# Designing a nanobody against a DUF6624 domain-containing protein

The target is a DUF6624 domain-containing protein from Gammaproteobacteria: MHQRNASRLKEIIRAHCWPGISLVGEEASKAAWLVAQHSVSEAGFMAECVHLLEEAVAKDDAEGWHLAFLQDRVRTLAGEPQYYGTQFDVDENGWPTPFPIKDPASVNERRAQLGLDSLEERLGQMTEQERKRRANSQHAS

The starting nanobody, numbered sequentially along its chain: QVQLQESGGGLVQAGGSLRLSCAVSGISLTEADMYWYRQAPGKQRELVAIIFSDGNTDYADSAKGRFTISRDNTKNTVYLQMDNLKPEDTAVYYCNAERDELNYWGQGTQVTVSS

Modelled complex:
């Protein structure tokens, strides 16, 4: 059952290339991206999906942040510095900190090309989310 | 604080089995995707297996058919059953939790498979 998700996506890609928003709609296109994100057993397939997503994003037929997340996931799974700073570790006190970023001085230019907010804005959002989670855990219900 | 503690590693002969455990606190297993990674000396860290928050699983090619990821939500613990072990499975194995793109890691447990 679970092995069929990647096989199904490969069939769609072979027939139609990336299942972009124009072909399948926003919800189904996001689902295809999630299948690629979760194809942990197939690093080559994930990298192929990155290339296809690059083409779809260039045509305005896929979300830029889908590409950023998938590319960074391919990089971090390989133990390489990420391009866009979408994947986060925690510091010694449990607060969000990005995994290493390639050429970090220019990361916000790369993020902006894909429609992402700045790294600092995203880090602030994640930190606030974690603060809220800690507050809810203190109220435990 | 989310904390992950791996255990169950050790020395085993090729063809043998080990069961790794990852005790999780501070996050429910139904809130996170749980991963096993491994890193051999001089190699990049590689993904081994995932159990998603909904209970679905996936495996790297090197693990398919030999390794099984599972969880016990009442103990808040994730497992990796490793069968038919090979010398190339020798690595430090790490447990990872991902919630909303934030990643939490354990310190790892050494698995050594002798020929």
């Amino acid at each position: 059952m679970h092995q069929r998700n990647a096989s199904r996506l490969k069939e769609i890609i072979r027939a139609h290339c990336w299942p972009g928003i124009s072909l399948v709609g926003e919800e189904a296109s996001k689902a295809a991206w999630l299948v690629a994100q979760h194809s942990v057993s197939e690093a080559g397939f994930m990298a192929e999906c990155v290339h296809l997503l690059e083409e779809a994003v260039a045509k305005d037929d896929a979300e830029g942040w889908h590409l950023a997340f998938l590319q960074d996931r391919v990089r971090t799974l390989a133990g390489e510095p990420q391009y866009y700073g979408t994947q986060f570790d925690v510091d010694e006190n449990g607060w969000p900190t990005p995994f290493p970023i390639k050429d970090p001085a220019s990361v916000n230019e790369r993020r902006a090309q894909l429609g992402l907010d700045s790294l600092e804005e995203r880090l602030g959002q994640m930190t606030e989310q974690e603060r809220k989670r800690r507050a809810n855990s203190q109220h435990a219900s | 604080q989310v904390q992950l503690q791996e255990s169950g590693g050790g020395l085993v002969q090729a063809g043998g089995s080990l069961r790794l455990s990852c005790a999780v606190s501070g996050i429910s297993l139904t809130e996170a995707d749980m991963y096993w990674y491994r890193q051999a000396p001089g190699k990049q860290r590689e993904l081994v297996a995932i159990i998603f928050s909904d209970g679905n699983t996936d495996y790297a090619d090197s693990a398919k058919g030999r390794f099984t990821i599972s969880r016990d939500n009442t103990k808040n613990t994730v497992y990796l059953q490793m069968d038919n072990l090979k010398p190339e499975d020798t690595a430090v194995y790490y447990c990872n939790a991902e919630r909303d793109e934030l990643n939490y890691w354990g310190q790892g447990t050494q698995v050594t498979v002798s020929s």

All structures here are models, and the effects on binding are estimates that have not been tested in the lab.

## CDR3 and CDR2 at the target surface

Round 1 tries L102V in CDR3, which is predicted to be harmless. The binder's L102 rests against a hydrophobic patch made of the target's F88, V90, P96 and M126. The shorter valine reaches only M126, and the binder's Y104 also loses its hydrogen bond to the target's E130. A smaller nonpolar side chain apparently does enough here, but with nothing gained, the parent sequence stays as it is.

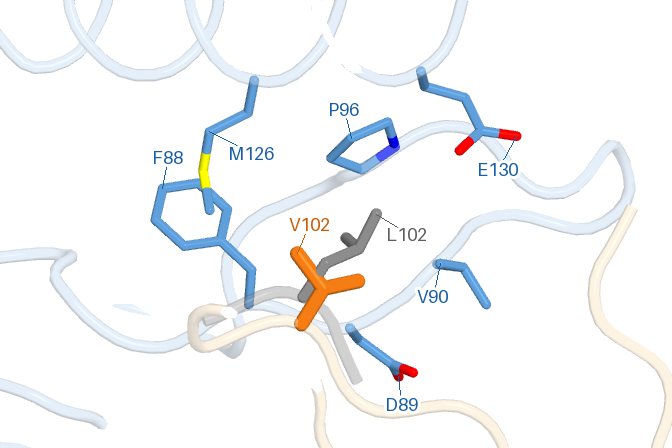
L102V beside the target's F88, V90, P96 and M126, with the old side chain in gray, the new one in orange and target residues in blue. Throughout, dashed lines are the polar contacts of just the one model drawn; the description keeps to bonds found in a majority of the models.

Round 2 combines F52L and N56M in CDR2, and the prediction is that the pair is harmful. In the parent sequence, F52 lies against the target's H38 and N56 against its H2. The variant cannot be placed reliably on the target, so there are no new contacts to compare. Losing either the aromatic ring or the polar amide could matter, and this round cannot separate the two. Both mutations are dropped.

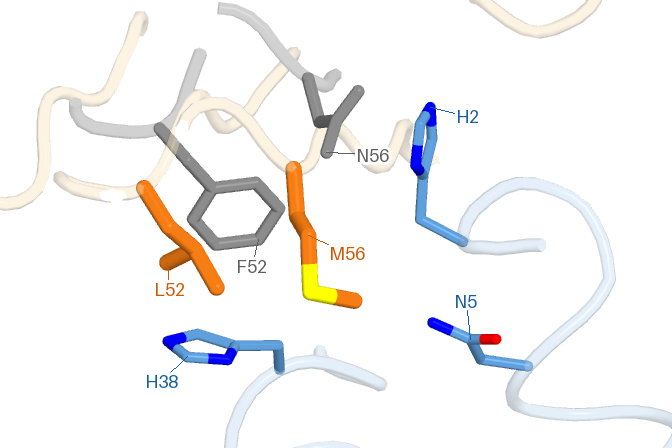
F52L and N56M near the target's H2, N5 and H38.

In round 3, E101Q together with L102V comes out as harmless in the prediction. Q101 keeps the glutamate's contact with the target's F69 and its backbone hydrogen bond with the target's F88, but gives up the salt bridge to the target's R122. Valine again touches only M126, and the bond from the binder's Y104 to the target's E130 is again missing. Since the result resembles L102V alone, the salt bridge seems to contribute little. Neither mutation is kept.

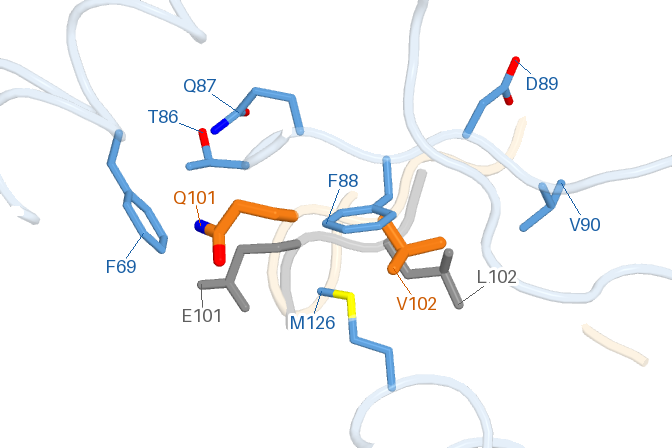
E101Q and L102V with the target's F69, Q87, F88, V90 and M126.

Round 4 tests F52L alone, and it is predicted to be harmful. Where phenylalanine meets the target's H38, leucine leaves the model without a dependable binding arrangement. This mutation is therefore enough to account for a loss in round 2, and the effect of N56M remains unknown. A flat aromatic ring probably suits the histidine better than a branched aliphatic group does. F52 stays.

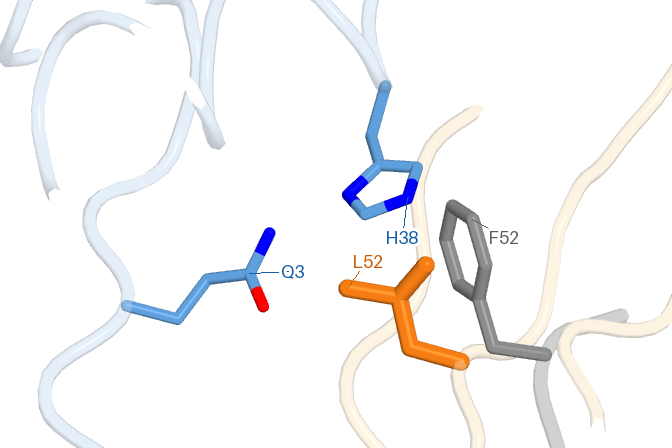
F52L next to the target's Q3 and H38.

## CDR3 along the target's F88 strand

Round 5 pairs N56S in CDR2 with N103Q in CDR3, a combination predicted to be harmful. N56 normally touches the target's H2. N103 makes a backbone-to-backbone hydrogen bond with the target's F88, bonds to that same backbone through its side chain, and leans on the target's F99. No trustworthy complex emerges for the variant. Serine may be too short, or glutamine's extra methylene may misplace its amide, but neither mutation is isolated. Both are discarded.

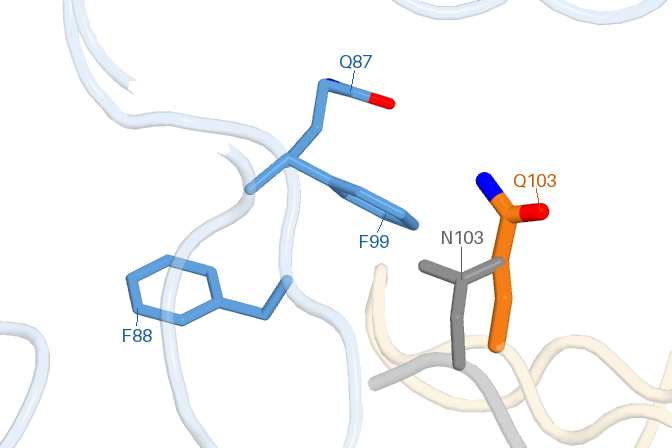
N103Q with the target's Q87, F88 and F99.

For round 6 the mutation is N103H, and it is predicted to be helpful. Histidine preserves the backbone pairing with the target's F88 and the contact with its F99, while the asparagine's side-chain hydrogen bond disappears. That bond is evidently dispensable. A plausible reason for the gain is that an imidazole ring offers a better surface to the target's phenylalanine than an amide does. H103 joins the parent sequence.

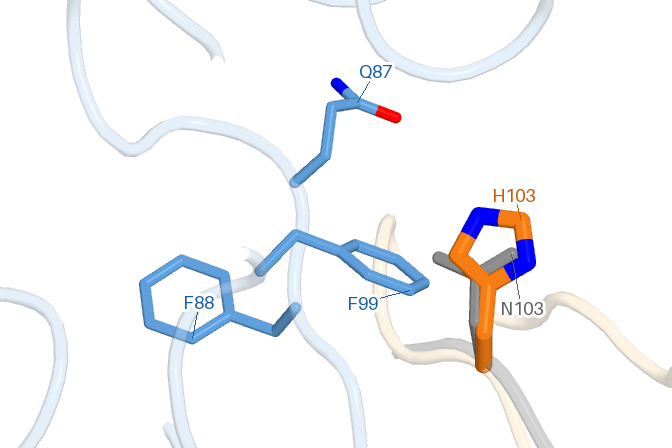
N103H alongside the target's Q87, F88 and F99.

Round 7 applies E101Q by itself to the new parent sequence, with a harmless result predicted. In this background E101 already lacks its salt bridge and simply touches the target's F69 and Q87. Glutamine retains the F69 contact and the backbone bond to the target's F88, losing only the contact with Q87. As in round 3, the negative charge seems unnecessary. The parent sequence is unchanged.

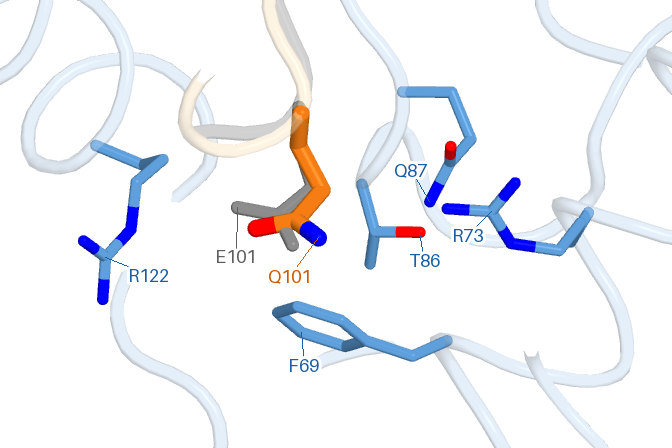
E101Q among the target's F69, R73, Q87 and R122.

L102S, in round 8, is predicted to be very harmful. Leucine covers the target's F88, V90, P96 and M126, whereas the serine variant has no convincing placement at all. Compare this with valine, which is tolerated despite its shorter reach. The likely difference is that valine still presents a nonpolar surface to the patch, while serine offers little bulk and a hydroxyl that prefers water. L102 is retained.

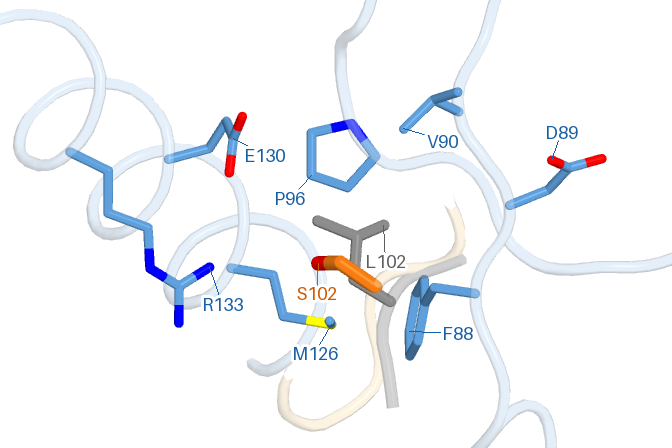
L102S, laid onto the earlier design's pose, with the target's F88, V90, P96 and M126.

## Position 59 in CDR2 and position 101 in CDR3

Round 9 brings Y59S and E101G, which together are predicted to be helpful. Position 59 only grazes the target's S41, before and after. Glycine gives up the glutamate's contacts with the target's F69 and Q87 but keeps the backbone bond to its F88. Hydrogen bonds also appear elsewhere, from the binder's D58 to the backbone of the target's S41, and from the binder's H103 to the target's Q87. The loops may be settling a little differently, though the credit cannot be assigned to either mutation. Both are carried forward.

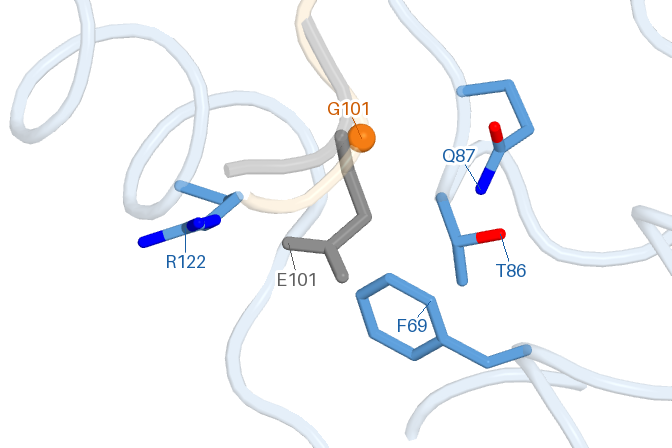
E101G near the target's F69, T86, Q87 and R122.

Round 10 makes S59H, and the prediction calls it harmless. Histidine, like serine and tyrosine before it, just brushes the target's S41. Such a peripheral position probably has little to gain from a larger side chain. The parent sequence keeps S59.

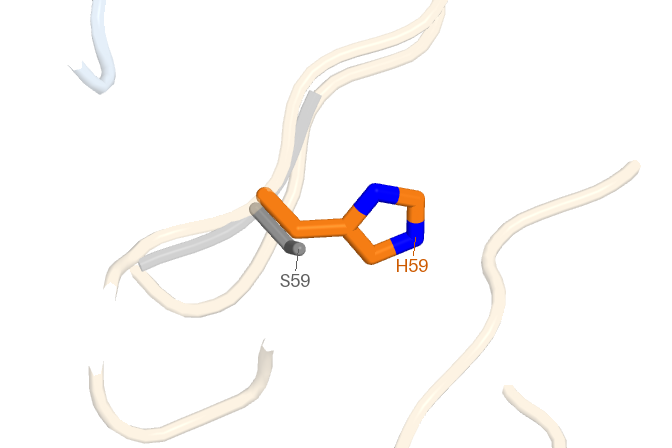
S59H, with no target residue close enough to be drawn.

In round 11, G101Y and L102E go in together and are predicted to be very harmful. The parent sequence has G101 bonded to the backbone of the target's F88, and L102 against the target's F88, P96 and M126. The variant yields no reliable complex to inspect. A carboxylate on that hydrophobic patch is the natural suspect, given the serine result, but the tyrosine may also contribute. Neither is adopted.

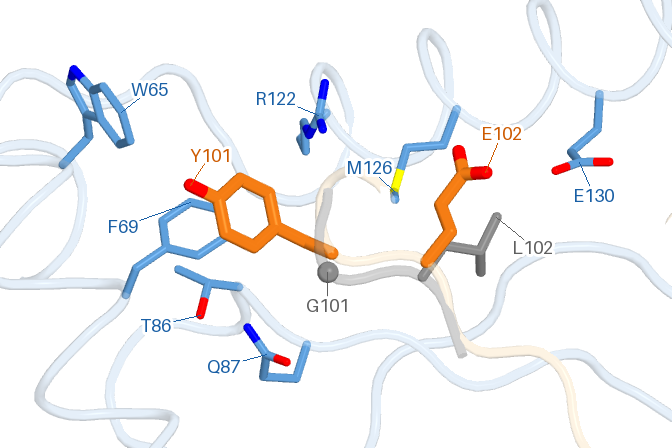
G101Y and L102E, laid onto the earlier design's pose, with the target's F69, Q87, R122, M126 and E130.

Round 12 tries G101F, a mutation predicted to be harmless. The ring adds contacts with the target's F69 and R73, and the backbone bond to its F88 survives. Meanwhile, the binder's D58 and H103 lose the hydrogen bonds they gained in round 9, so the changes may roughly cancel. There is evidently room for a large side chain at 101, which makes bulk alone a weak explanation for round 11. Glycine stays.

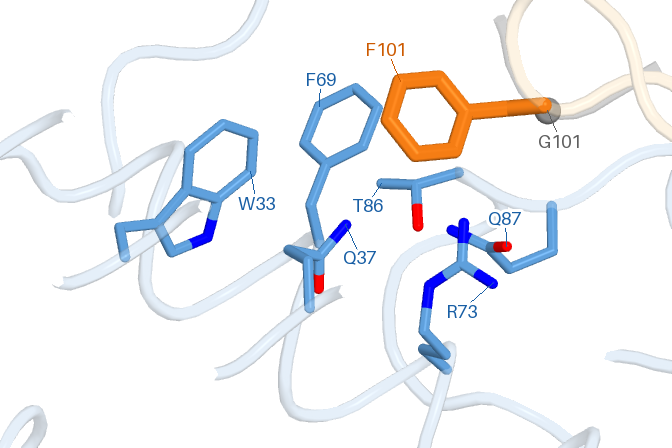
G101F with the target's W33, Q37, F69, R73 and Q87.

Round 13 combines G26L in CDR1 with G101L, and the predicted effect is very harmful. Position 26 has no consistent contact with the target in either form. L101 only skims the target's F69, F88, R122 and M126, and the backbone bond to F88 is gone, although the binder's W105 picks up a contact with the target's F99. Losing the backbone pairing may be what hurts. However, phenylalanine fits at 101, and replacing G26 could distort CDR1, so the cause stays open. Both glycines are kept.

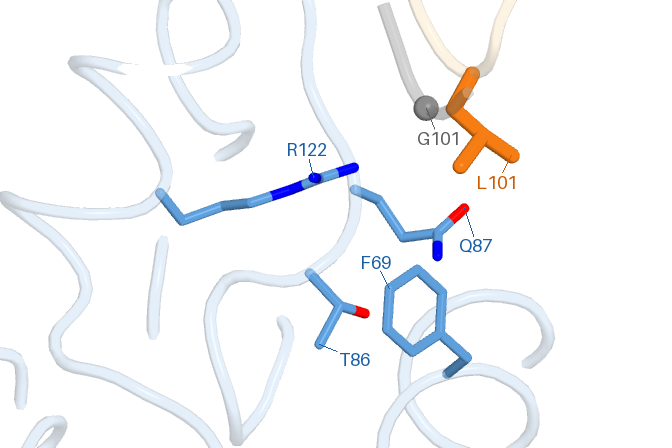
G101L near the target's F69, T86, Q87 and R122.

## The CDR loops and the target's basic residues

L29I in CDR1 and N56D in CDR2 make up round 14, and the pair is predicted to be helpful. Neither leucine nor isoleucine at 29 makes lasting contact with the target, and D56 touches the target's H2 just as asparagine does. The contacts therefore don't explain the gain. Aspartate might suit the nearby histidine and the target's amino terminus, or isoleucine might support CDR1 from within. Both mutations enter the parent sequence.

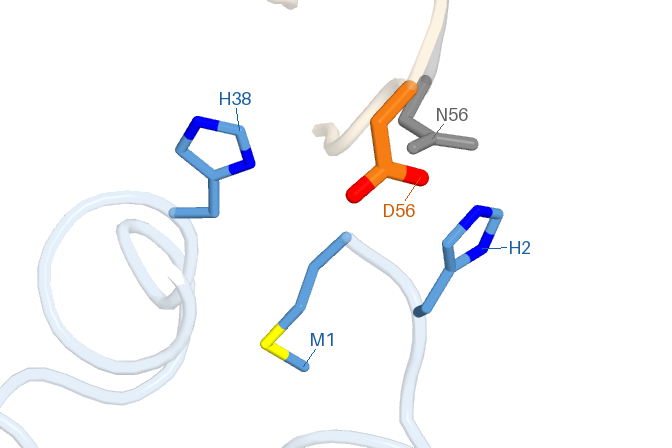
N56D beside the target's M1, H2 and H38.

Round 15 puts R99G with L102F, and this pairing is predicted to be harmful. Glycine removes a positive charge that sits close to the target's R133 and makes no persistent contact of its own. Phenylalanine keeps leucine's partners and extends to the target's D89, V90, W95 and E130, while the binder's Y104 shifts from V90 to E130.

Relieving a repulsion and widening a contact both sound attractive, yet the design fares worse. The ring may crowd its neighbors, or glycine may loosen CDR3. With no test of either alone, the cause is unresolved, and both mutations are left out.

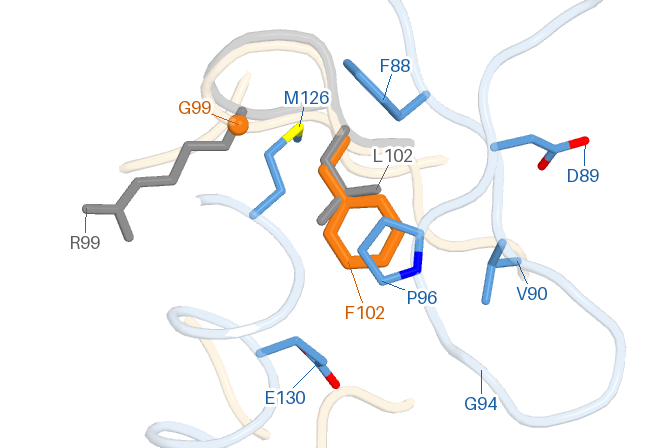
L102F and R99G with the target's F88, D89, V90, P96, M126 and E130.

Round 16 shortens an acidic CDR3 residue with E98D, which is predicted to be harmless. Aspartate preserves the salt bridge to the target's R73, and the binder's F52 gains a contact with the target's V40. Either side-chain length seems able to deliver the charge. The parent sequence retains E98.

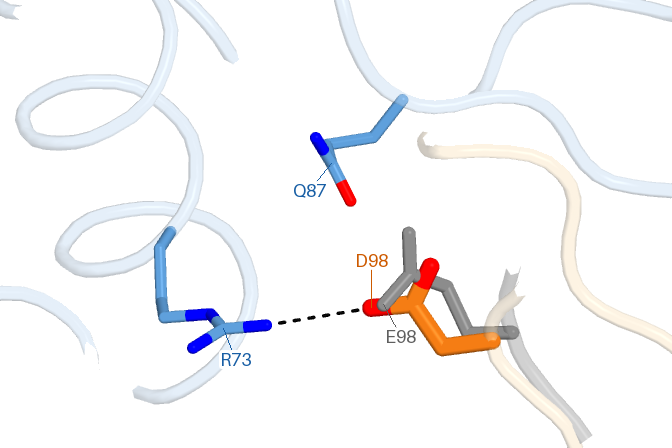
E98D with the target's R73 and Q87.

## The interface as a whole

The best design is the parent sequence from round 14, carrying L29I, N56D, Y59S, E101G and N103H: QVQLQESGGGLVQAGGSLRLSCAVSGISITEADMYWYRQAPGKQRELVAIIFSDGDTDSADSAKGRFTISRDNTKNTVYLQMDNLKPEDTAVYYCNAERDGLHYWGQGTQVTVSS

It is predicted to be a large improvement over the starting nanobody, although its modeled interface is only moderately confident.

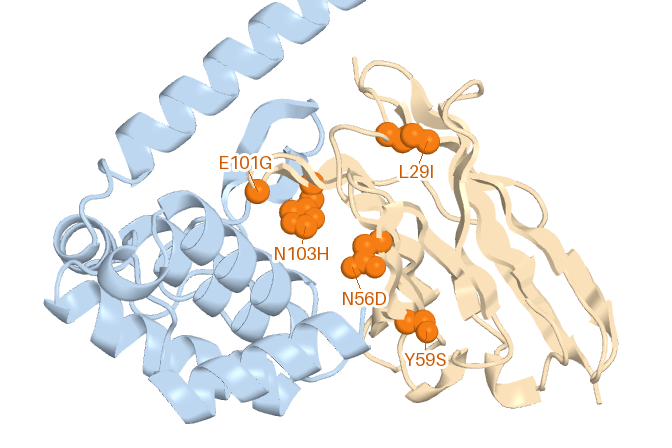
The whole final complex, with the target in pale blue, the binder in pale orange and the side chains that differ from the start as orange spheres.

The predictions favor a CDR3 that pairs its backbone with the target's F88 at binder positions 101 and 103. Position 101 needs no charge, and glycine and phenylalanine do about equally well. At 103 the preferred residue is histidine, which meets the target's F99 and Q87 and is the only helpful mutation tested alone. Between them, position 102 wants a medium-sized hydrophobic side chain, leucine or valine, for the patch around the target's F88, P96 and M126.

In CDR2, the models favor an aromatic F52 against the target's H38. The binder's D56 lies by the target's H2 and its D58 bonds to the target's V40 and S41, while position 59 is permissive. The target's R73 is met by the binder's D33, Y35 and E98, with either acid acceptable at 98.

The changes the predictions argue against most directly are leucine at 52 and a small polar residue at 102. Glutamate or phenylalanine at 102, tyrosine or leucine at 101 and glutamine at 103 also deserve caution, though each appears only alongside another mutation.